# Mutating a nanobody against a STAS/SEC14 domain-containing protein

The surface this nanobody covers combines helix and loop, with methionines and aromatic side chains lying among serines and acidic residues. It belongs to a STAS/SEC14 domain-containing protein from Planctomycetota. Every structure and binding effect described here is predicted by computation, not measured.

Target sequence: MSITTQEENGLSILRITGQLKKSELDAVQAATAKDFIADPKLKLKLLIIVEDFKGWEADVDWSDMSFYFEYGEKIAKIALVADPKRETELMMFIGSGIRPAPMKFFPPDKIEQAREWLG

Starting nanobody: QVQLVETGGGLVQPGGSLRLSCAASGFNVSDIGMGWARQVPGKGLEWVSYIDINGNTYYQDSVKGRFTISRDNAKSTVYLQMNSLKPEDTAVYYCATQYLDYKRKKLLESWGQGTQVTVSS

Predicted complex (target, then binder):
């Protein structure tokens, strides 16, 4: 399993380990969409923690932004915690330069600073 | 429509410097993210550097401390300053941007034609 999730009162923590698979990301997005439908005023802060990253699943379409178009405004802030060697590719994938939400990168030993930045 | 034109490539000795320029038209460089990717001979494309709409910069680990990306909004131009060049930096360098296609709900890319950088003694 490449993605696990944890919820903390308006904070969503996504832990990605190994190779990121499209079906697993789709499932997380579908579950999050249900939460937004159930509570139209819900907005989330995302803490994304990436460990031992092995890249993206090959031969699948990673360009689909349907979730962003429907629910992107419900994401208030995004903090990414990952190996600095992967910073550029991960920040680009999450939509740095596209999303209006503030986004910030942190190395793995700065997870407490990431939580503080999310507020 | 988005158009990107790279200049500044060439032949340089190891340890030398080059400055790549990417002139953009059809959009405001401050309104989208832009970056540089390179095609190393016999290998795939790899992203080298990126500057987002907020001005944050990102670098591949192998070029950190040697390469600097910057943006001049008045000239609609993005730059890559490449210092301490090594033979493994030899590649075709492409300026590229990511943008949203609102009709298809997709994140799309637009690419320049590429400029050759050769680092050889």
């Amino acid at each position: 399993m490449s993605i696990t999730t944890q919820e903390e009162n308006g904070l969503s923590i996504l832990r990605i380990t190994g190779q990121l698979k499209k079906s697993e990301l789709d499932a997380v997005q579908a579950a999050t969409a249900k939460d937004f439908i159930a509570d139209p005023k819900l907005k989330l802060k995302l803490l994304i923690i990436v460990e031992d990253f092995k890249g993206w699943e090959a031969d699948v379409d990673w360009s689909d932004m349907s979730f962003y178009f429907e629910y992107g405004e419900k994401i208030a802030k995004i903090a990414l915690v990952a190996d600095p060697k992967r910073e550029t590719e991960l920040m680009m994938f999450i939509g740095s330069g596209i999303r209006p939400a503030p986004m910030k990168f942190f190395p793995p030993d700065k997870i407490e600073q990431a939580r503080e930045w999310l507020g | 429509q988005v158009q990107l034109v790279e200049t500044g490539g060439g032949l340089v000795q190891p340890g030398g410097s080059l400055r790549l320029s990417c002139a953009a038209s059809g959009f405001n460089v401050s309104d989208i993210g832009m970056g540089w990717a390179r095609q190393v001979p016999g290998k795939g494309l790899e992203w080298v550097s990126y500057i987002d709409i907020n001005g944050n910069t990102y670098y591949q680990d192998s070029v950190k401390g040697r390469f600097t990306i910057s943006r001049d909004n008045a000239k609609s131009t993005v730059y890559l300053q490449m210092n301490s060049l090594k033979p493994e930096d030899t590649a075709v360098y492409y300026c590229a941007t990511q943008y949203l296609d609102y009709k298809r709900k997709k994140l799309l890319e637009s690419w320049g034609q590429g400029t050759q950088v050769t680092v050889s003694s």

Residues are numbered sequentially along each chain, not by an antibody scheme. At the start, the binder's CDR2 lies against target E87, M91, M92, S96 and G97, while its CDR3 reaches target D61, S63, M65, Y68, F69, M92 and I98. Mutations always refer to the binder. Each variant is built on and compared with the baseline, the most favorable design up to that point.

1. Problem: What happens with Y58->Q in CDR2 and K106->N in CDR3? Solution: Predicted binding is much weaker, and the baseline stays. Binder Y58 rests against target E87 and M91, and binder K106 forms a salt bridge with target D61. The variant has no reliable pose, so its contacts are unknown. Giving up both a broad ring and a positive charge plausibly accounts for the loss.

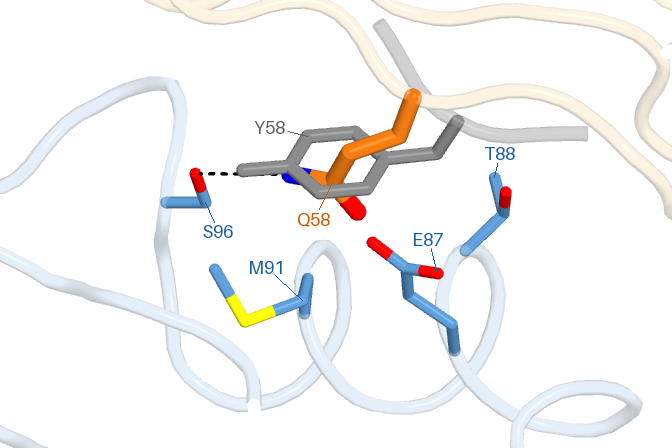
Y58->Q beside target E87, T88, M91 and S96, with the old side chain gray, the new one orange and target residues blue. Dashes in these pictures mark polar contacts in a single prediction; only those that persist from model to model count as bonds in the text.

2. Problem: How do G33->D in CDR1 and Y59->M in CDR2 affect the design? Solution: Predicted affinity falls, so neither is kept. Binder G33 only grazes target G97, as binder Y59 does target T88, and the variant cannot be placed with confidence. Aspartate may bring bulk and charge where there is little room, but such faint contacts explain little.

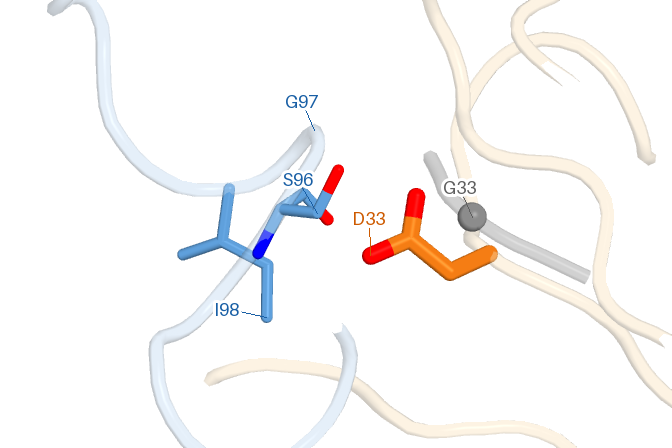
G33->D with target S96, G97 and I98.

3. Problem: What follows from M34->V in CDR1 and Q98->L in CDR3? Solution: Predicted binding is stronger, and both enter the baseline. Binder Q98 touches target M92, whereas leucine reaches both M92 and F93, a nonpolar pair that probably suits it better than an amide. Binder W47 also gains target F93, and binder D52 and Y58 gain target G97 and S96, respectively. Binder Y50 loses its packing against target S96, and binder L107 loses target I98. Position 34 has no lasting target contact, though an indirect contribution remains possible.

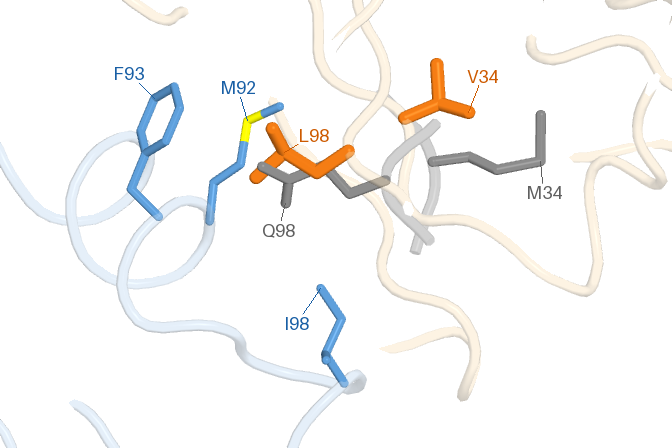
Q98->L and M34->V with target M92, F93 and I98.

4. Problem: How does the design fare with Y50->W in CDR2 and L107->V in CDR3? Solution: Predicted affinity falls sharply, and both are dropped. Binder Y50 lies against target M92 and hydrogen-bonds to the backbone of S96. Binder L107 touches target M65 and pairs backbones with S63. No dependable pose emerges. Tryptophan is bulkier than tyrosine and lacks its hydroxyl, while valine has less reach than leucine, so either could spoil the fit.

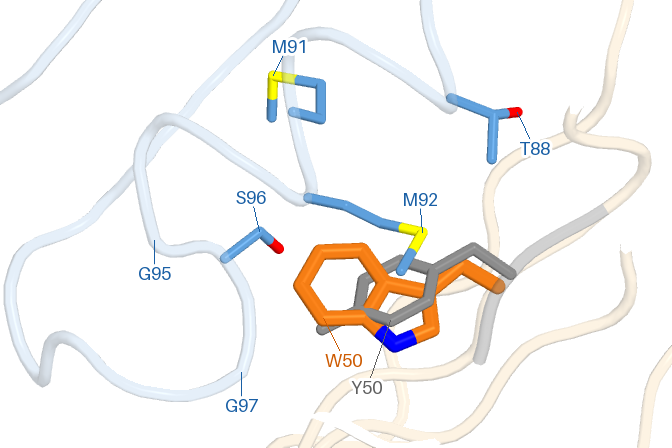
Y50->W with target T88, M91, M92, G95, S96 and G97.

5. Problem: What is the effect of Y50->N and I53->L, both in CDR2? Solution: The baseline holds, as predicted binding is far weaker. The variant's placement is uncertain. Asparagine can form hydrogen bonds, but is probably too short to cover target M92 and reach the S96 backbone as tyrosine does. Leucine also changes the shape that binder I53 presents to target G97.

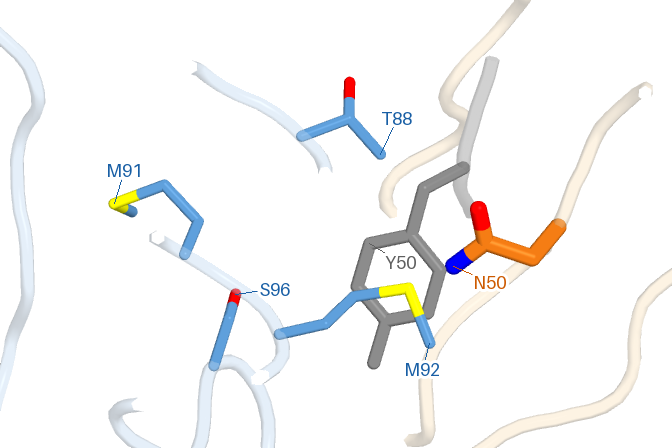
Y50->N with target T88, M91, M92 and S96.

6. Problem: What do Y58->L in CDR2 and Y102->N in CDR3 do? Solution: Predicted affinity falls steeply, and neither is retained. In this baseline, binder Y58 spans target E87, T88, M91 and S96 and hydrogen-bonds to S96. Leucine keeps only T88 and M91. Binder N102 still meets target F69, but without tyrosine's aromatic face. Binder W47 and L98 also lose target F93, and binder D52 stops packing against target S96, suggesting a wider loosening.

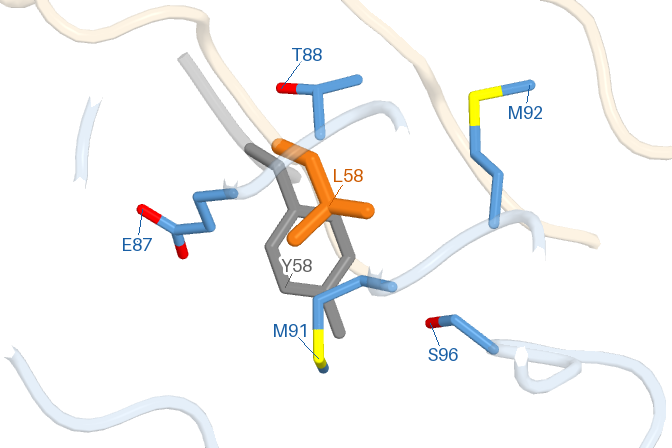
Y58->L with target E87, T88, M91, M92 and S96.

7. Problem: What results from Y50->I in CDR2 and L100->I in CDR3? Solution: Predicted binding is much weaker, leaving the baseline unchanged. No pose is trustworthy. Isoleucine at 50 has no hydroxyl to offer the backbone of target S96. Binder L100 sits among target M65, Y68, F69 and I98, where moving a branch closer to the backbone might disturb a snug hydrophobic fit.

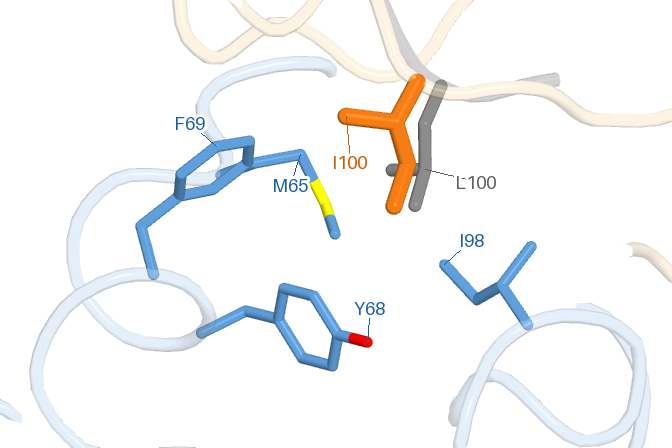
L100->I with target M65, Y68, F69 and I98.

8. Problem: How does I53->L in CDR2 perform alongside L107->D in CDR3? Solution: There is a large fall in predicted affinity, and both are discarded. The complex has no well-defined pose. Aspartate would put a negative charge where binder L107 meets nonpolar target M65, a likely penalty. Any effect of reshaping binder I53 against target G97 cannot be separated from this.

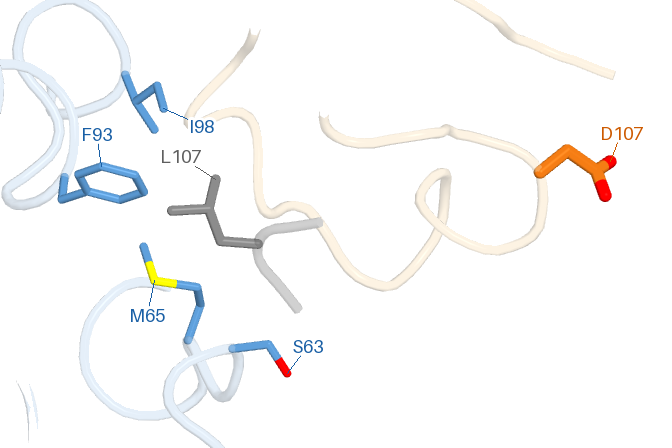
L107->D laid onto the baseline's pose, with target S63, M65, F93 and I98.

9. Problem: What comes of D52->S and Y58->G, both in CDR2? Solution: Predicted binding is far weaker, so the baseline stands. Binder D52 and Y58 both hydrogen-bond to target S96, but serine makes no persistent contact and glycine merely brushes target E87. The pose shifts, and binder Y50 trades its bond to the target S96 backbone for contacts with E87 and T88. Binder W47 loses target F93, and binder Q60 loses its backbone bond to target T88. The bonds around target S96 appear to hold the loop in position.

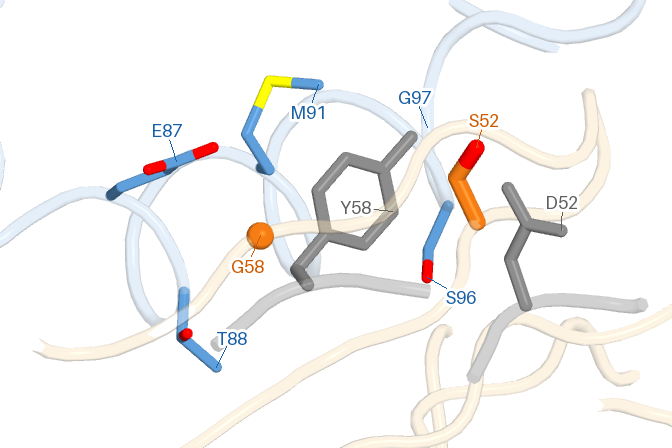
Y58->G and D52->S with target E87, T88, M91, S96 and G97.

10. Problem: What happens with N28->S in CDR1 and L107->I in CDR3? Solution: Predicted affinity rises, and both are carried forward. Binder I107 preserves leucine's backbone hydrogen bond with target S63 and its contact with M65, and adds packing against S63. The same nonpolar bulk in a different shape may fit this spot more closely. Position 28 makes no sustained target contact either way, but its share of the gain is unknown.

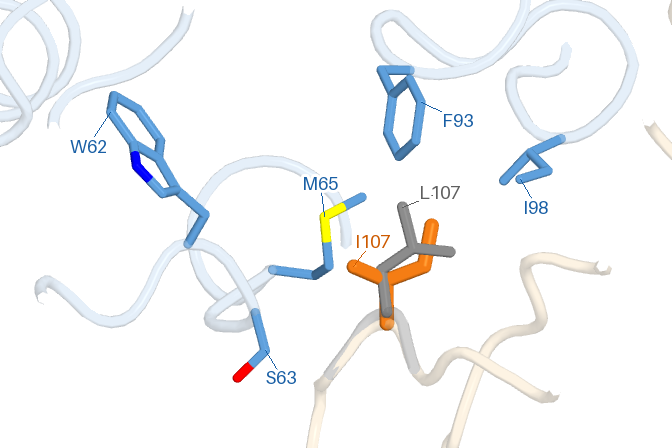
L107->I with target W62, S63, M65, F93 and I98.

11. Problem: How does Y50->W in CDR2 fare with K105->I in CDR3? Solution: Predicted binding is much weaker, and neither mutation stays. The pose is unresolved. Binder K105 lies along target F69 and pairs backbones with M65, an arrangement that stiffer, branched isoleucine might upset. Tryptophan at 50 has now accompanied large losses with different partners, which suggests that it cannot replace tyrosine at target M92 and S96.

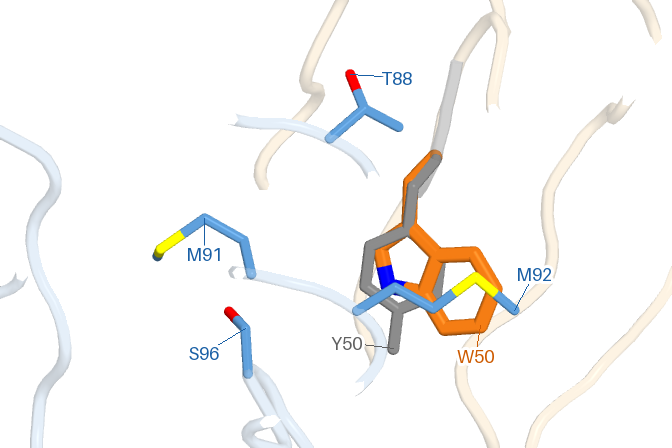
Y50->W laid onto the baseline's pose, with target T88, M91, M92 and S96.

12. Problem: What do Y50->V in CDR2 and Y102->H in CDR3 bring? Solution: Predicted affinity falls a long way, and the baseline remains. The variant finds no convincing pose. Valine's side chain offers little surface to target M92 and no hydrogen bond to S96. Histidine keeps a ring at 102, but a smaller, more polar one that may suit target F69 less well.

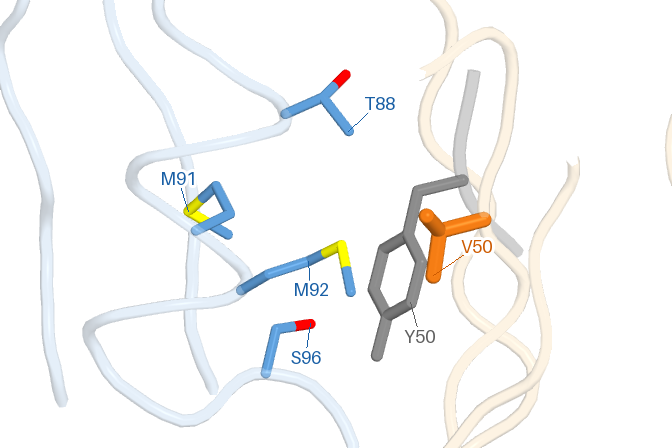
Y50->V with target T88, M91, M92 and S96.

13. Problem: What is the result of Y59->L in CDR2 and L98->M in CDR3? Solution: Predicted binding is weaker, and both are set aside. Binder Y59 makes a backbone hydrogen bond to target T88, which leucine only skims, perhaps because the backbone moves. Binder M98 still contacts target M92 and F93. Its greater flexibility could carry a cost, though the contacts do not show one.

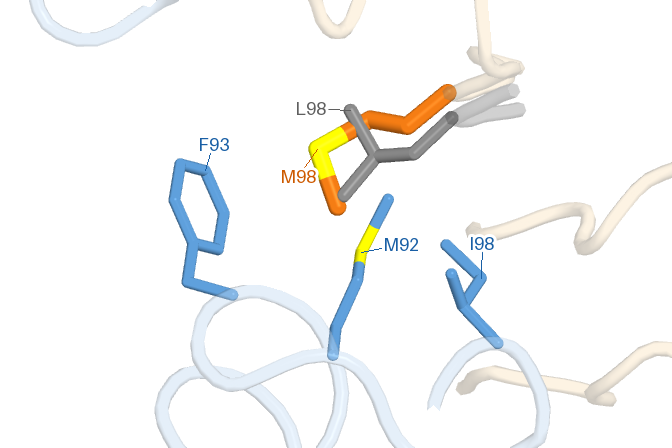
L98->M with target M92, F93 and I98.

14. Problem: How does the design respond to G35->V in CDR1 and Y58->K in CDR2? Solution: Predicted affinity falls sharply, so neither is adopted. No reliable pose is found. Binder G35 lies just within reach of target M92, and valine may crowd that space. Lysine could in principle pair with target E87, but lacks the flat ring that binder Y58 lays over target T88 and M91.

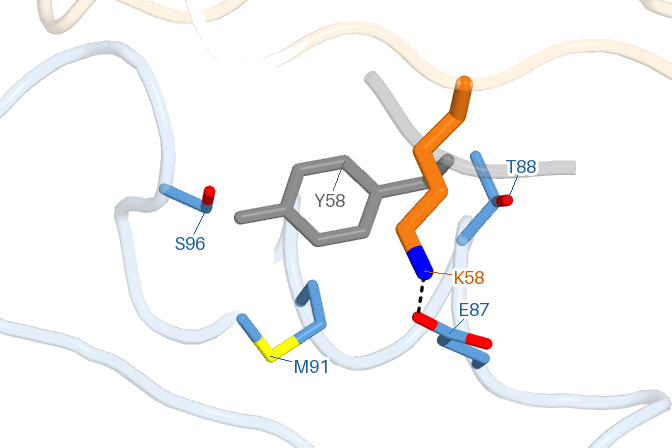
Y58->K with target E87, T88, M91 and S96.

15. Problem: What follows from Y58->F in CDR2 and I107->P in CDR3? Solution: The baseline is kept, because predicted binding is far weaker. The pose is uncertain, but each mutation removes a hydrogen-bonding group. Phenylalanine lacks the hydroxyl that likely links binder Y58 to target S96. Proline lacks a backbone NH and constrains the chain where binder I107 pairs with target S63. Either could be responsible.

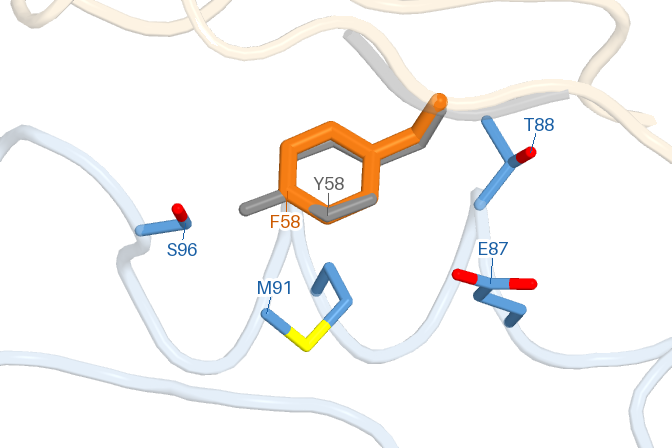
Y58->F laid onto the baseline's pose, with target E87, T88, M91 and S96.

16. Problem: What is the effect of N54->R in CDR2 and Y102->D in CDR3? Solution: Predicted affinity falls greatly, and both are dropped. Binder N54 hardly meets target G97, whereas arginine hydrogen-bonds to the backbones of target R99 and P100 and rests against P100. However, binder D102 sets a charge against target F69, and binder Y50 loses its bond to the target S96 backbone. These costs seem to outweigh whatever the new contacts offer.

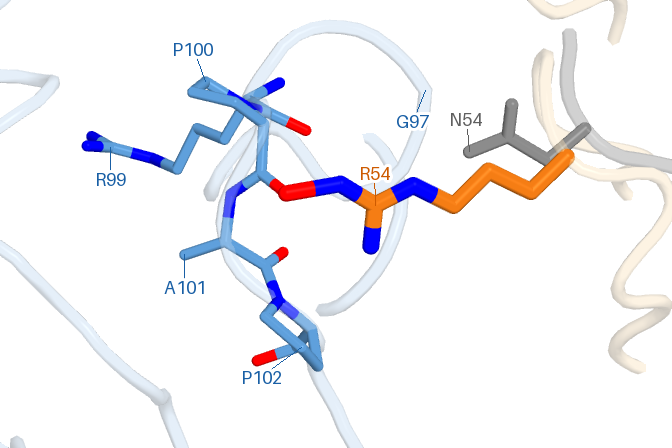
N54->R with target G97, R99, P100, A101 and P102.

17. Problem: How do L98->F and Y102->V, both in CDR3, change the design? Solution: Predicted binding is much weaker, and the baseline carries on. Binder F98 keeps target M92 but, unlike leucine, misses F93. Binder W47 loses target F93 too, and binder Y50 loses its bond to the target S96 backbone, so the larger ring may be prying the surfaces apart. Binder V102 still touches target F69, though with less surface to offer than tyrosine.

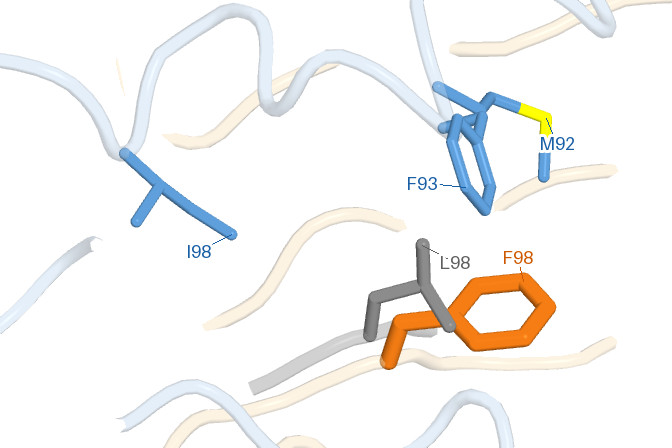
L98->F with target M92, F93 and I98.

18. Problem: What results from D52->N and Y58->N, both in CDR2? Solution: Predicted affinity falls steeply, and neither is kept. The variant cannot be positioned with confidence. Both original side chains hydrogen-bond to target S96. Asparagine at 52 keeps the size but removes the charge, while at 58 it is probably too small to cover target E87, T88 and M91 as well.

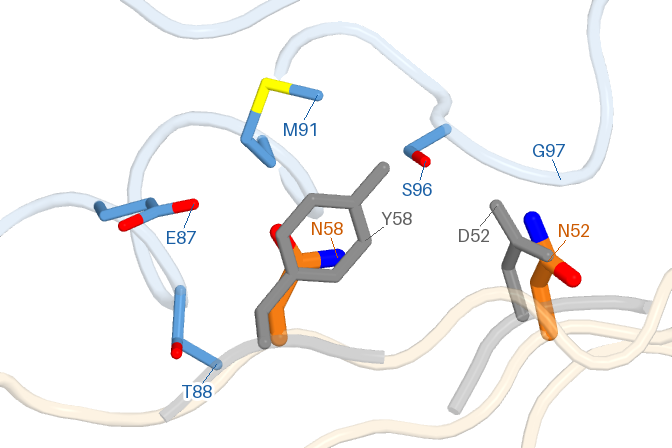
Y58->N and D52->N with target E87, T88, M91, S96 and G97.

19. Problem: What happens with I32->L in CDR1 and L108->I in CDR3? Solution: Predicted binding is stronger, and both join the baseline. Neither position touches the target consistently before or after, yet binder Y50 gains contact with target M91. A subtle change in how the loops are supported is possible, but the contacts do not establish the cause.

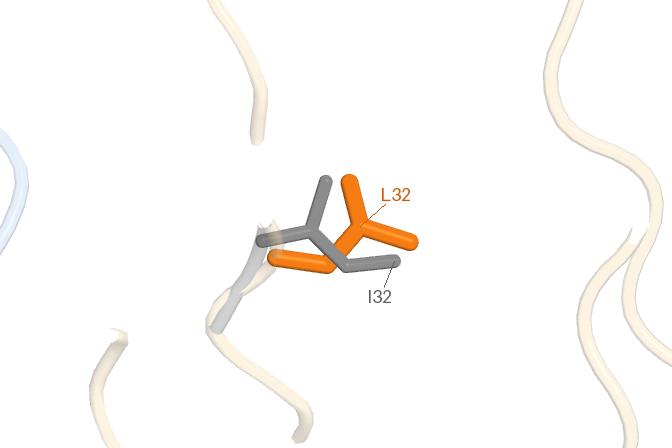
I32->L, with no target residue close enough to be drawn.

Variant 19 is the best design overall, with far stronger predicted binding than the start and a confidently modelled interface. It carries N28->S, I32->L, M34->V, Q98->L, L107->I and L108->I.

Final nanobody: QVQLVETGGGLVQPGGSLRLSCAASGFSVSDLGVGWARQVPGKGLEWVSYIDINGNTYYQDSVKGRFTISRDNAKSTVYLQMNSLKPEDTAVYYCATLYLDYKRKKIIESWGQGTQVTVSS

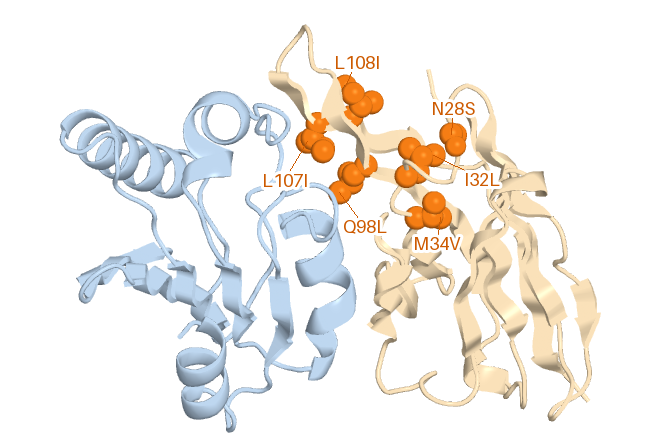
The whole final complex, with the target pale blue, the binder pale orange and side chains that differ from the start as orange spheres.

What does this target want from a binder? Because the mutations come in pairs, preferences at single positions are inferences. Around target S96, the predictions favor keeping binder Y50, D52 and Y58, which all hydrogen-bond to it, while the two rings cover target E87, T88, M91 and M92. Beside them, binder I53 meets target G97, and framework W47 covers target T88, E89, M92 and F93.

In CDR3, the predictions favor leucine at 98 against target M92 and F93, leucine at 100 among target M65, Y68, F69 and I98, and tyrosine at 102 against target F69. Binder K105 and I107 supply backbone bonds to target M65 and S63, respectively, with binder K106 providing a positive charge for target D61.

The predictions argue against replacing tyrosine at 50, 58 or 102, placing aspartate against target M65 or F69, putting phenylalanine at 98 or proline at 107, and enlarging binder G33 or G35. They favor modest refinements of nonpolar shape that leave the tyrosines and hydrogen bonds in place.